Researcher: The binder covers a largely helical surface of a bacterial nucleotidyltransferase domain-containing protein, where leucines, a methionine and a tryptophan lie among charged side chains.

The target is: MPAPRSDPRSKPTESTVADALTAALADASAPDVASAYLFGSIAEHRAHRESDVDIGVLLAWASHPTRAARFDAGIRLAGRLQGALGATVDLVVLNDAPPLLGRHVVAKGRRIHCRDAAADHAYVRDVQIRAADLEPWLRRMRELKLRALRG

The starting design, a 68-residue minibinder, is: SLFDEFERKLMEFYELVMGSGNRANFHEYAELFEKAYQGDEEAKRRLFAKAAELGNADLIKNIAEFFD

Computed backbone of the complex, before any changes:
């Protein structure tokens, strides 16, 4: 017998997260989200009941001009999604994320929302360039740290 | 988290060099940082001087906290 469809221990799926996000963004008080990505275990099909819902959002710069405003928008959106999904939501504001985290989100995640494709494309291009600058240097620095530990 | 404290400080350094609207050549800063990490005191002095040239107090603080 298949499990009941309304099992309260069911994990969030890409489609239920996307639906919850669409509903949250329909509210007039919602932040202006240019694009959003689902990443982590759900996007990689490894999720279980205790898995966090990992979401990256690109906020419109014009509507959220300060780091504080973007942080506040992220907290509010994460809270709304947690309520709707019944799961812990870990939300990354891509505008302010370290480049390697941002690159991870766009490269390993799935885009589940896009209202402004030009802004999204510009972000993806910029984060790939910044990651390309940073990743070889981080690798070199890790090597130096390892050599220092070995003596 | 995906990154340890060493990596987070390095990424913060990158963000402070690049993220002020000042499109400084990160490669030059990275080279000085690397040499300073290996004990080159002249490279460390030059790194602080370049951070001061940008006028970025947070960058100076990041460098000082990493090396001192």
């Amino acid at each position: 017998m298949p499990a009941p469809r309304s099992d309260p221990r069911s994990k969030p799926t890409e489609s239920t997260v996307a639906d919850a996000l669409t509903a949250a963004l329909a509210d007039a008080s919602a932040p202006d989200v240019a694009s959003a990505y689902l990443f982590g275990s759900i996007a990689e099909h490894r999720a279980h009941r205790e898995s966090d819902v990992d979401i990256g959002v690109l906020l419109a710069w014009a509507s959220h001009p300060t780091r504080a405003a973007r942080f506040d928008a992220g907290i509010r959106l994460a809270g709304r999604l947690q309520g709707a999904l019944g799961a812990t939501v870990d939300l990354v504001v891509l505008n302010d994320a370290p480049p390697l985290l941002g690159r991870h989100v766009v490269a390993k995640g799935r885009r589940i929302h896009c209202r402004d494709a030009a802004a999204d494309h510009a972000y993806v291009r910029d984060v790939q360039i910044r990651a390309a600058d940073l990743e070889p240097w981080l690798r070199r620095m890790r090597e130096l740290k390892l050599r220092a530990l070995r003596g | 988290s995906l990154f340890d404290e060493f990596e987070r400080k390095l990424m913060e350094f990158y963000e402070l060099v690049m993220g002020s609207g000042n499109r400084a050549n990160f490669h030059e800063y990275a080279e000085l940082f690397e040499k300073a990490y290996q004990g080159d005191e002249e490279a460390k002095r030059r790194l602080f001087a370049k951070a001061a040239e940008l006028g970025n107090a947070d960058l100076i603080k990041n460098i000082a906290e990493f090396f001192d």

How do they fit together?

Modeller: The binder's first two helices meet around target W137 and M141, while its N-terminal loop rests against target L100, L101 and H104. All structures and outcomes here are computed, with no experimental check. Each trial alters the working design, the best so far, and is compared with it.

Researcher: What happens with F3M in the loop and E34W in helix 2?

Modeller: The pair is predicted to be very damaging. Binder position 3 loses target L100 and L101, and the new tryptophan touches target R140 but cannot keep glutamate's salt bridge. Either loss could matter.

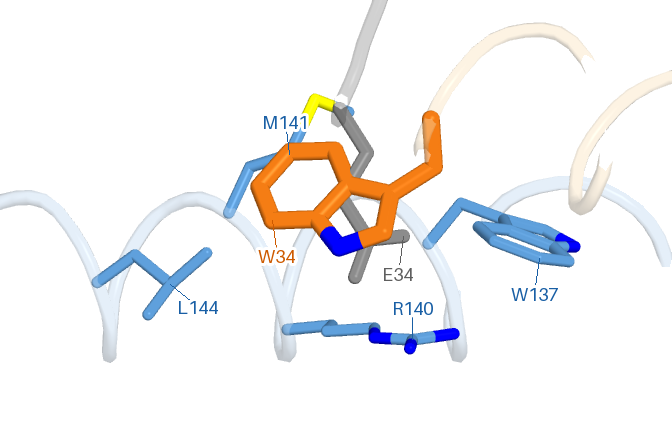
E34W near target W137, R140, M141 and L144, with the old side chain gray, the new one orange and target residues blue. These views use one predicted model apiece and draw its polar contacts as dashes; the text goes by what most predictions agree on, which may be fewer bonds.

Researcher: And L2M in the loop with M18A in helix 1?

Modeller: These are predicted to be advantageous, and both enter the working design. Methionine rests on target H104 as leucine did. Binder M18 had no steady partner, and alanine only grazes target R130, so the contacts leave the gain unexplained.

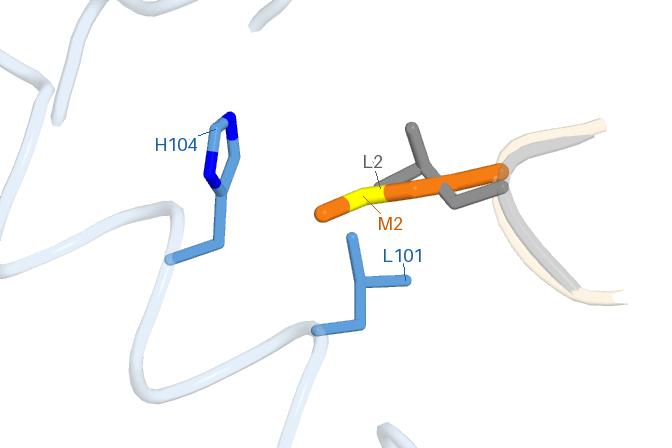
L2M beside target L101 and H104.

Researcher: How do L10M and E15Y fare, both in helix 1?

Modeller: Together they are predicted to be damaging. Binder M10 retains leucine's contacts with target W137, L138 and M141, but tyrosine gives up glutamate's packing on target P99 and its salt bridge to R130. That loss is a plausible cause, though it is not isolated.

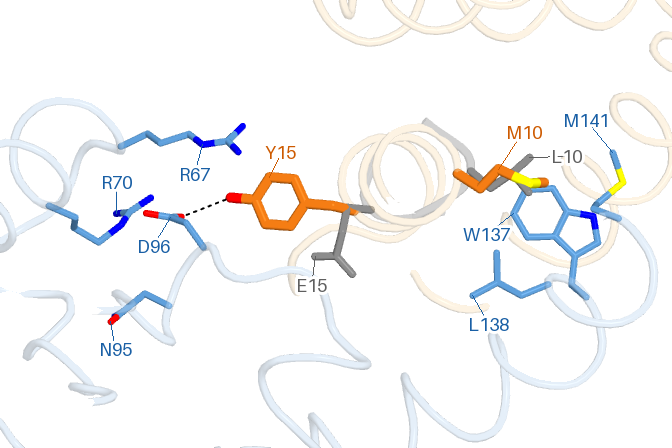
L10M and E15Y, with target residues including R67, W137, L138 and M141.

Researcher: What about F6L in helix 1 with Q38F in helix 2?

Modeller: That combination is predicted to be severely damaging. Binder F6 covered target M141 and K145, whereas the smaller leucine only brushes K145. The new F38 reaches beyond target L144 to K145 and A148, but binder E34 and Y37 come off L144.

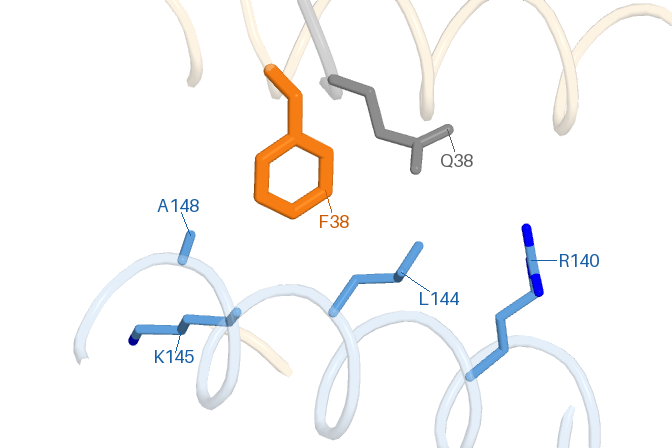
Q38F among target R140, L144, K145 and A148.

Researcher: What does Q38N do?

Modeller: It is predicted to be advantageous and joins the working design. The shorter amide nearly withdraws from target L144, while binder F26 gains contact with target D133. Close packing at position 38 seems dispensable, but the reason for the gain is unclear.

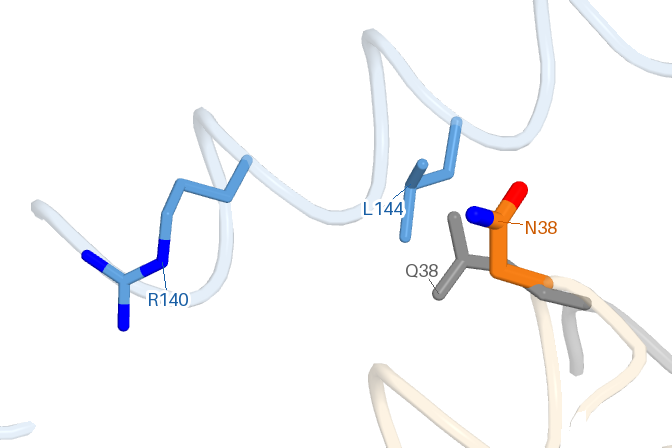
Q38N near target R140 and L144.

Researcher: Next, L10F with E31D in helix 2?

Modeller: This trial is predicted to be strongly damaging. Phenylalanine adds target L134 to leucine's contacts, yet binder F13 loses target W137, and binder F26 loses target D133. Position 31 goes from no steady contact to skimming W137.

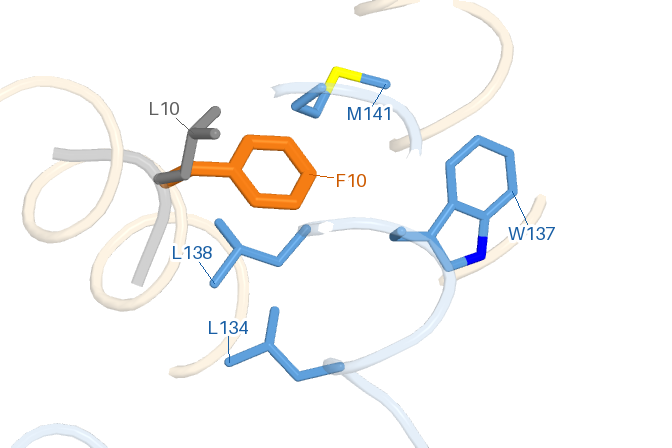
L10F among target L134, W137, L138 and M141.

Researcher: And L10F alone?

Modeller: By itself it is also predicted to be strongly damaging, so the damage does not require E31D. The ring again reaches target L134, while binder F13 and F33 both leave target W137. Its bulk probably disturbs the neighbouring aromatics.

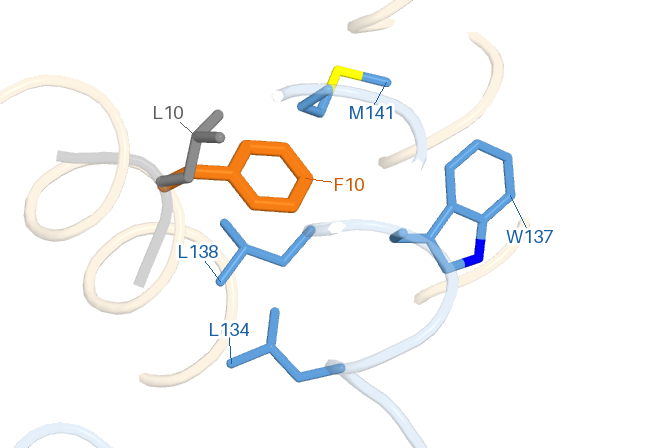
L10F alone, with target L134, W137, L138 and M141.

Researcher: What comes of F26W and E34L in helix 2?

Modeller: They are predicted to be highly damaging together. Tryptophan adds a hydrogen bond to the backbone of target D133, but leucine cannot supply glutamate's salt bridge to target R140 or its hydrogen bond to W137. Binder F13 and F33 also lose W137. This trial cannot apportion the blame.

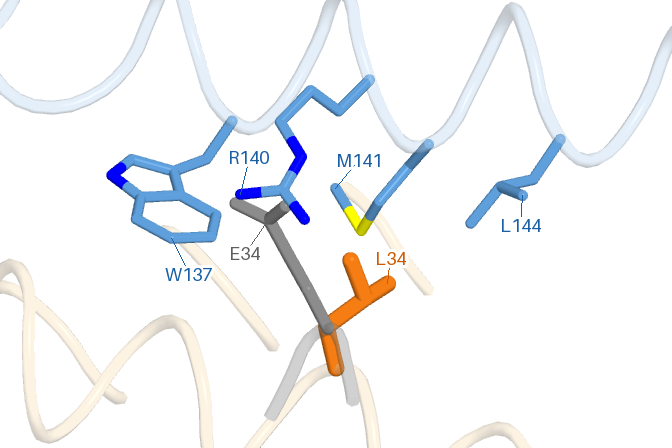
E34L beside target W137, R140, M141 and L144.

Researcher: How about R23Q and A30M, on the same helix?

Modeller: These are predicted to be very damaging. Binder R23 lay against target I129 and paired with D133, whereas neutral glutamine just grazes target R130. Methionine stays on target W137, adding a backbone hydrogen bond, while binder E34 loses its own bond there. Lost charge or added bulk could be responsible.

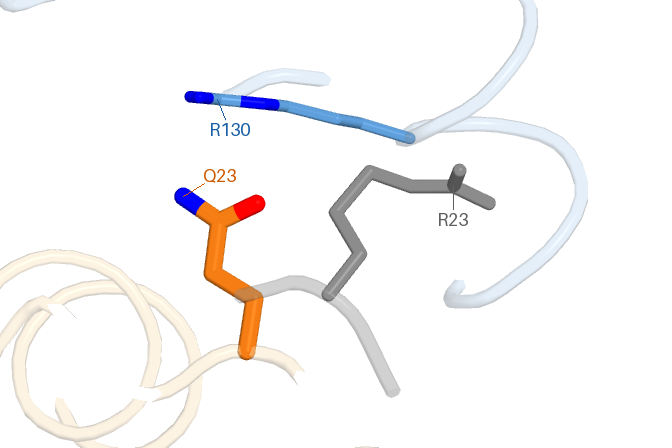
R23Q near target R130, with the old binder superimposed on the new pose.

Researcher: What about H27N, also in helix 2?

Modeller: It is predicted to be tolerated, with essentially no change, so the working design keeps histidine. Neither side chain holds a steady target contact, which probably explains the indifference.

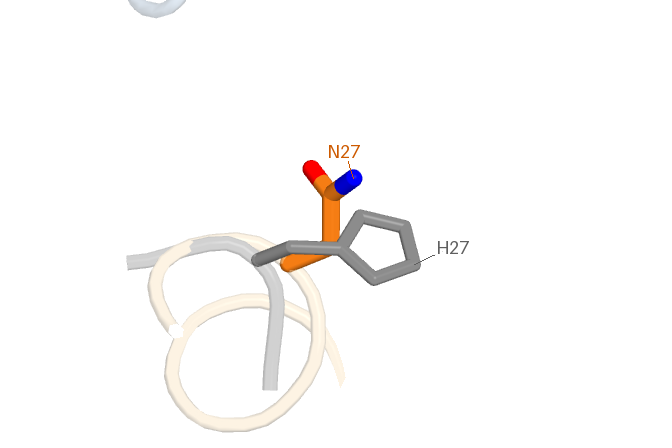
H27N, with no target residue near enough to draw.

Researcher: And F3W with F26Y?

Modeller: The two are predicted to be damaging. Tryptophan keeps target L100 and L101. Tyrosine keeps target D133 and W137 and adds a hydrogen bond to the D133 backbone. Binder M11 loses target P99, but the contacts offer no clear explanation.

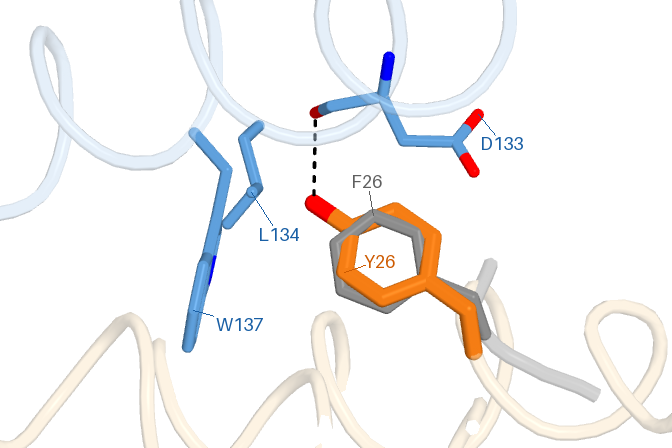
F26Y next to target D133, L134 and W137.

Researcher: What does E34L do on its own?

Modeller: It is predicted to be damaging, though less so than alongside F26W. Leucine lies against target R140, M141 and L144, but the salt bridge to R140 and the hydrogen bond to W137 are gone. Hydrophobic contact apparently cannot replace the carboxylate, which also fits the E34W trial.

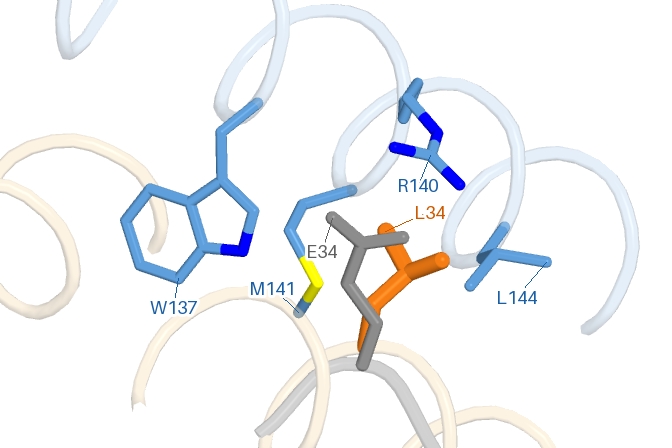
E34L alone, with target W137, R140, M141 and L144.

Researcher: What happens with D4W in the loop and F33S in helix 2?

Modeller: This pairing is predicted to be severely damaging. Serine trades phenylalanine's packing on target W137 and M141 for a hydrogen bond to W137, and position 4 loses its faint contact with target K145. The loop also relocates: binder M2 leaves target H104, and binder F3 moves from target L100 and L101 to K145, L146 and L149.

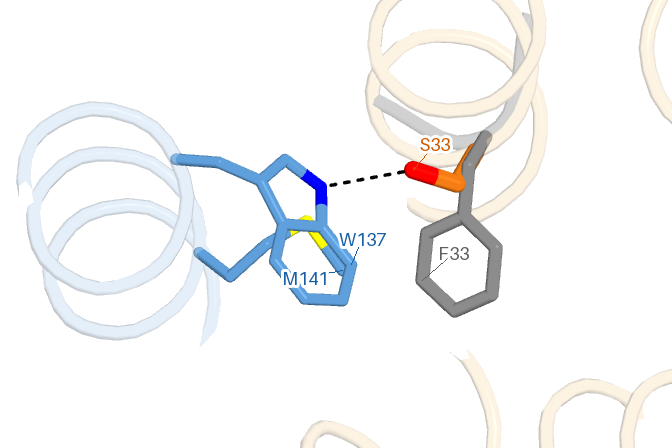
F33S beside target W137 and M141.

Researcher: How does L10W fare?

Modeller: Tryptophan there is predicted to be highly damaging. It keeps target W137 and M141 but loses L138, and binder F13 and F33 come off W137, as with L10F alone. Both results suggest too little room for a ring.

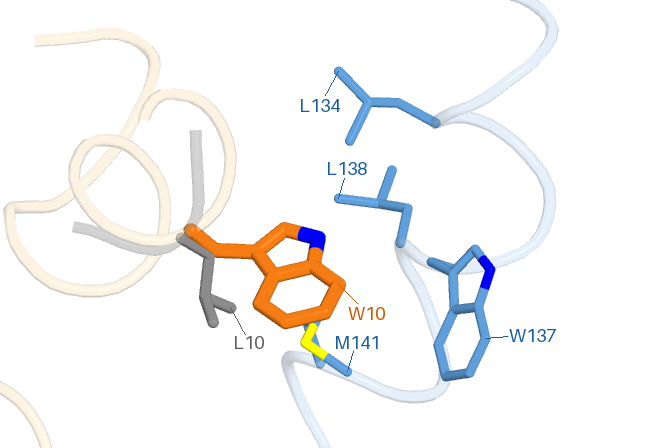
L10W among target L134, W137, L138 and M141.

Researcher: And Y14E in helix 1?

Modeller: That mutation is predicted to be damaging. Tyrosine spanned target R130, D133 and L134 and hydrogen-bonded to D133. Glutamate keeps L134 and forms a salt bridge with R130, but loses D133. The new charge pair seems a poor substitute for the ring and hydroxyl.

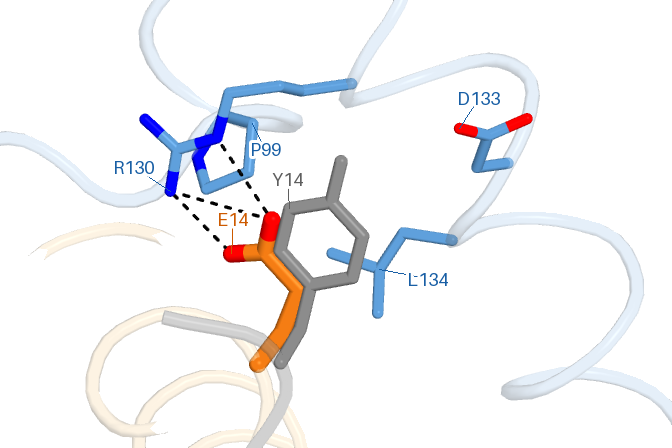
Y14E with target P99, R130, D133 and L134.

Researcher: What about M2K with E15K?

Modeller: The two lysines are predicted to be very damaging. Binder position 2 loses target H104. Position 15 gives up target P99 and the R130 salt bridge, and puts a positive charge near target R67, where repulsion is likely. Their separate effects are unknown.

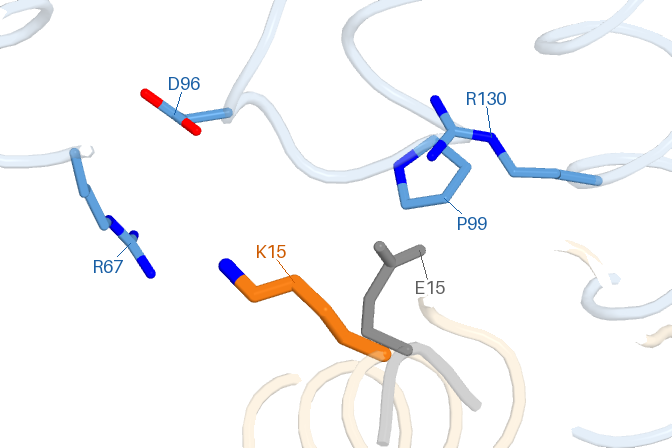
E15K near target R67, D96, P99 and R130.

Researcher: What does N38I do?

Modeller: Isoleucine is predicted to be tolerated, leaving the design about level, so asparagine stays. It restores packing on target L144 without evident benefit, again suggesting that this contact matters little.

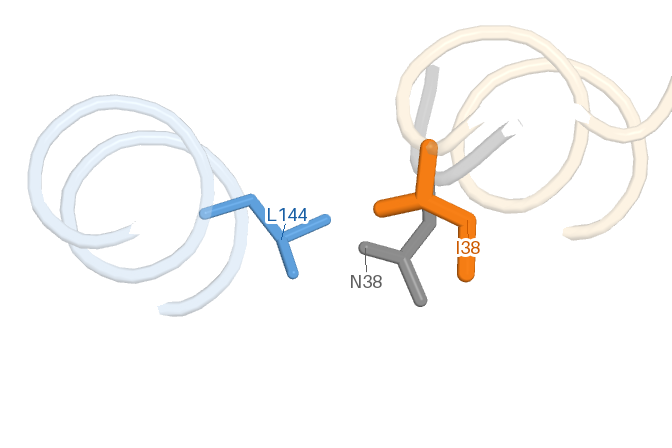
N38I beside target L144.

Researcher: And F26W alone?

Modeller: It is predicted to be tolerated, with no real change, and is not carried forward. Tryptophan keeps target D133 and W137 and bonds to the D133 backbone, while binder E34 loses its hydrogen bond to W137. The position can take a larger ring, although that appears to worsen the cost of E34L.

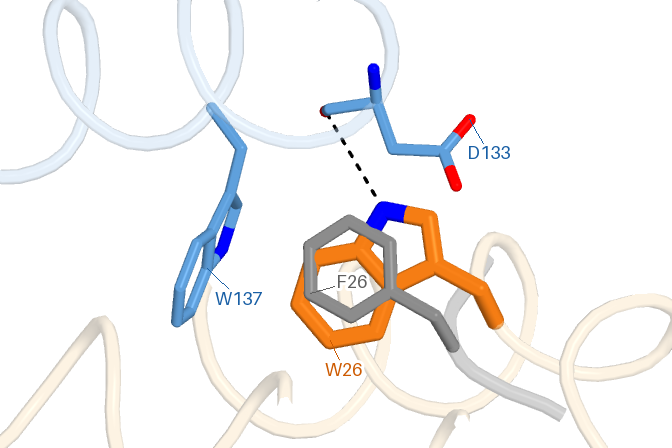
F26W against target D133 and W137.

Researcher: Which design comes out best overall?

Modeller: The one carrying L2M, M18A and Q38N. It is predicted to be far better than the start, with a confidently modelled interface.

Its sequence is: SMFDEFERKLMEFYELVAGSGNRANFHEYAELFEKAYNGDEEAKRRLFAKAAELGNADLIKNIAEFFD

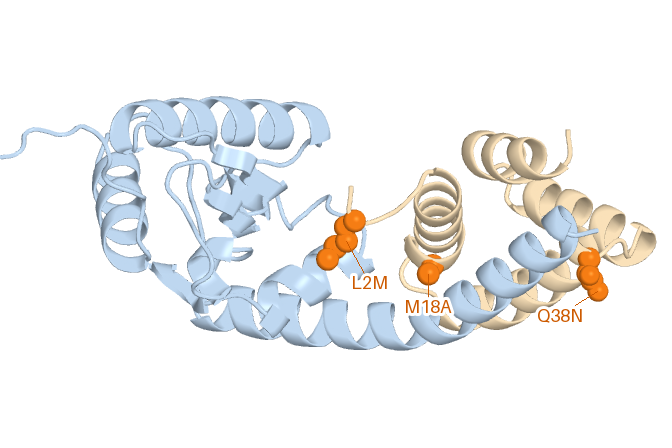
The final complex, with the target pale blue, the binder pale orange and side chains that differ from the start as orange spheres.

Researcher: What does this target want from a binder?

Modeller: The predictions favor hydrophobic cover for target W137 and M141: leucine at binder position 10, surrounded by F6, F13, F26, A30, F33 and Y37. Binder M2, F3 and M11 extend that cover over target H104, L101 and L100.

Around it, they favor matched polar partners: binder E34 for target R140 and W137, and binder Y14 for target D133, both supported by single mutations. Binder E15 and R23 pair with target R130 and D133 respectively, but they change only in double mutations, as do F3, F6 and F33, so their individual importance is less certain. Positions 26, 27 and 38 allow some variation.

The predictions argue against rings at position 10, leucine at 34 and glutamate at 14, and more tentatively against shrinking F6 or F33 or placing a positive charge at 15. An extra contact appears to be worth little when it displaces the packing around target W137.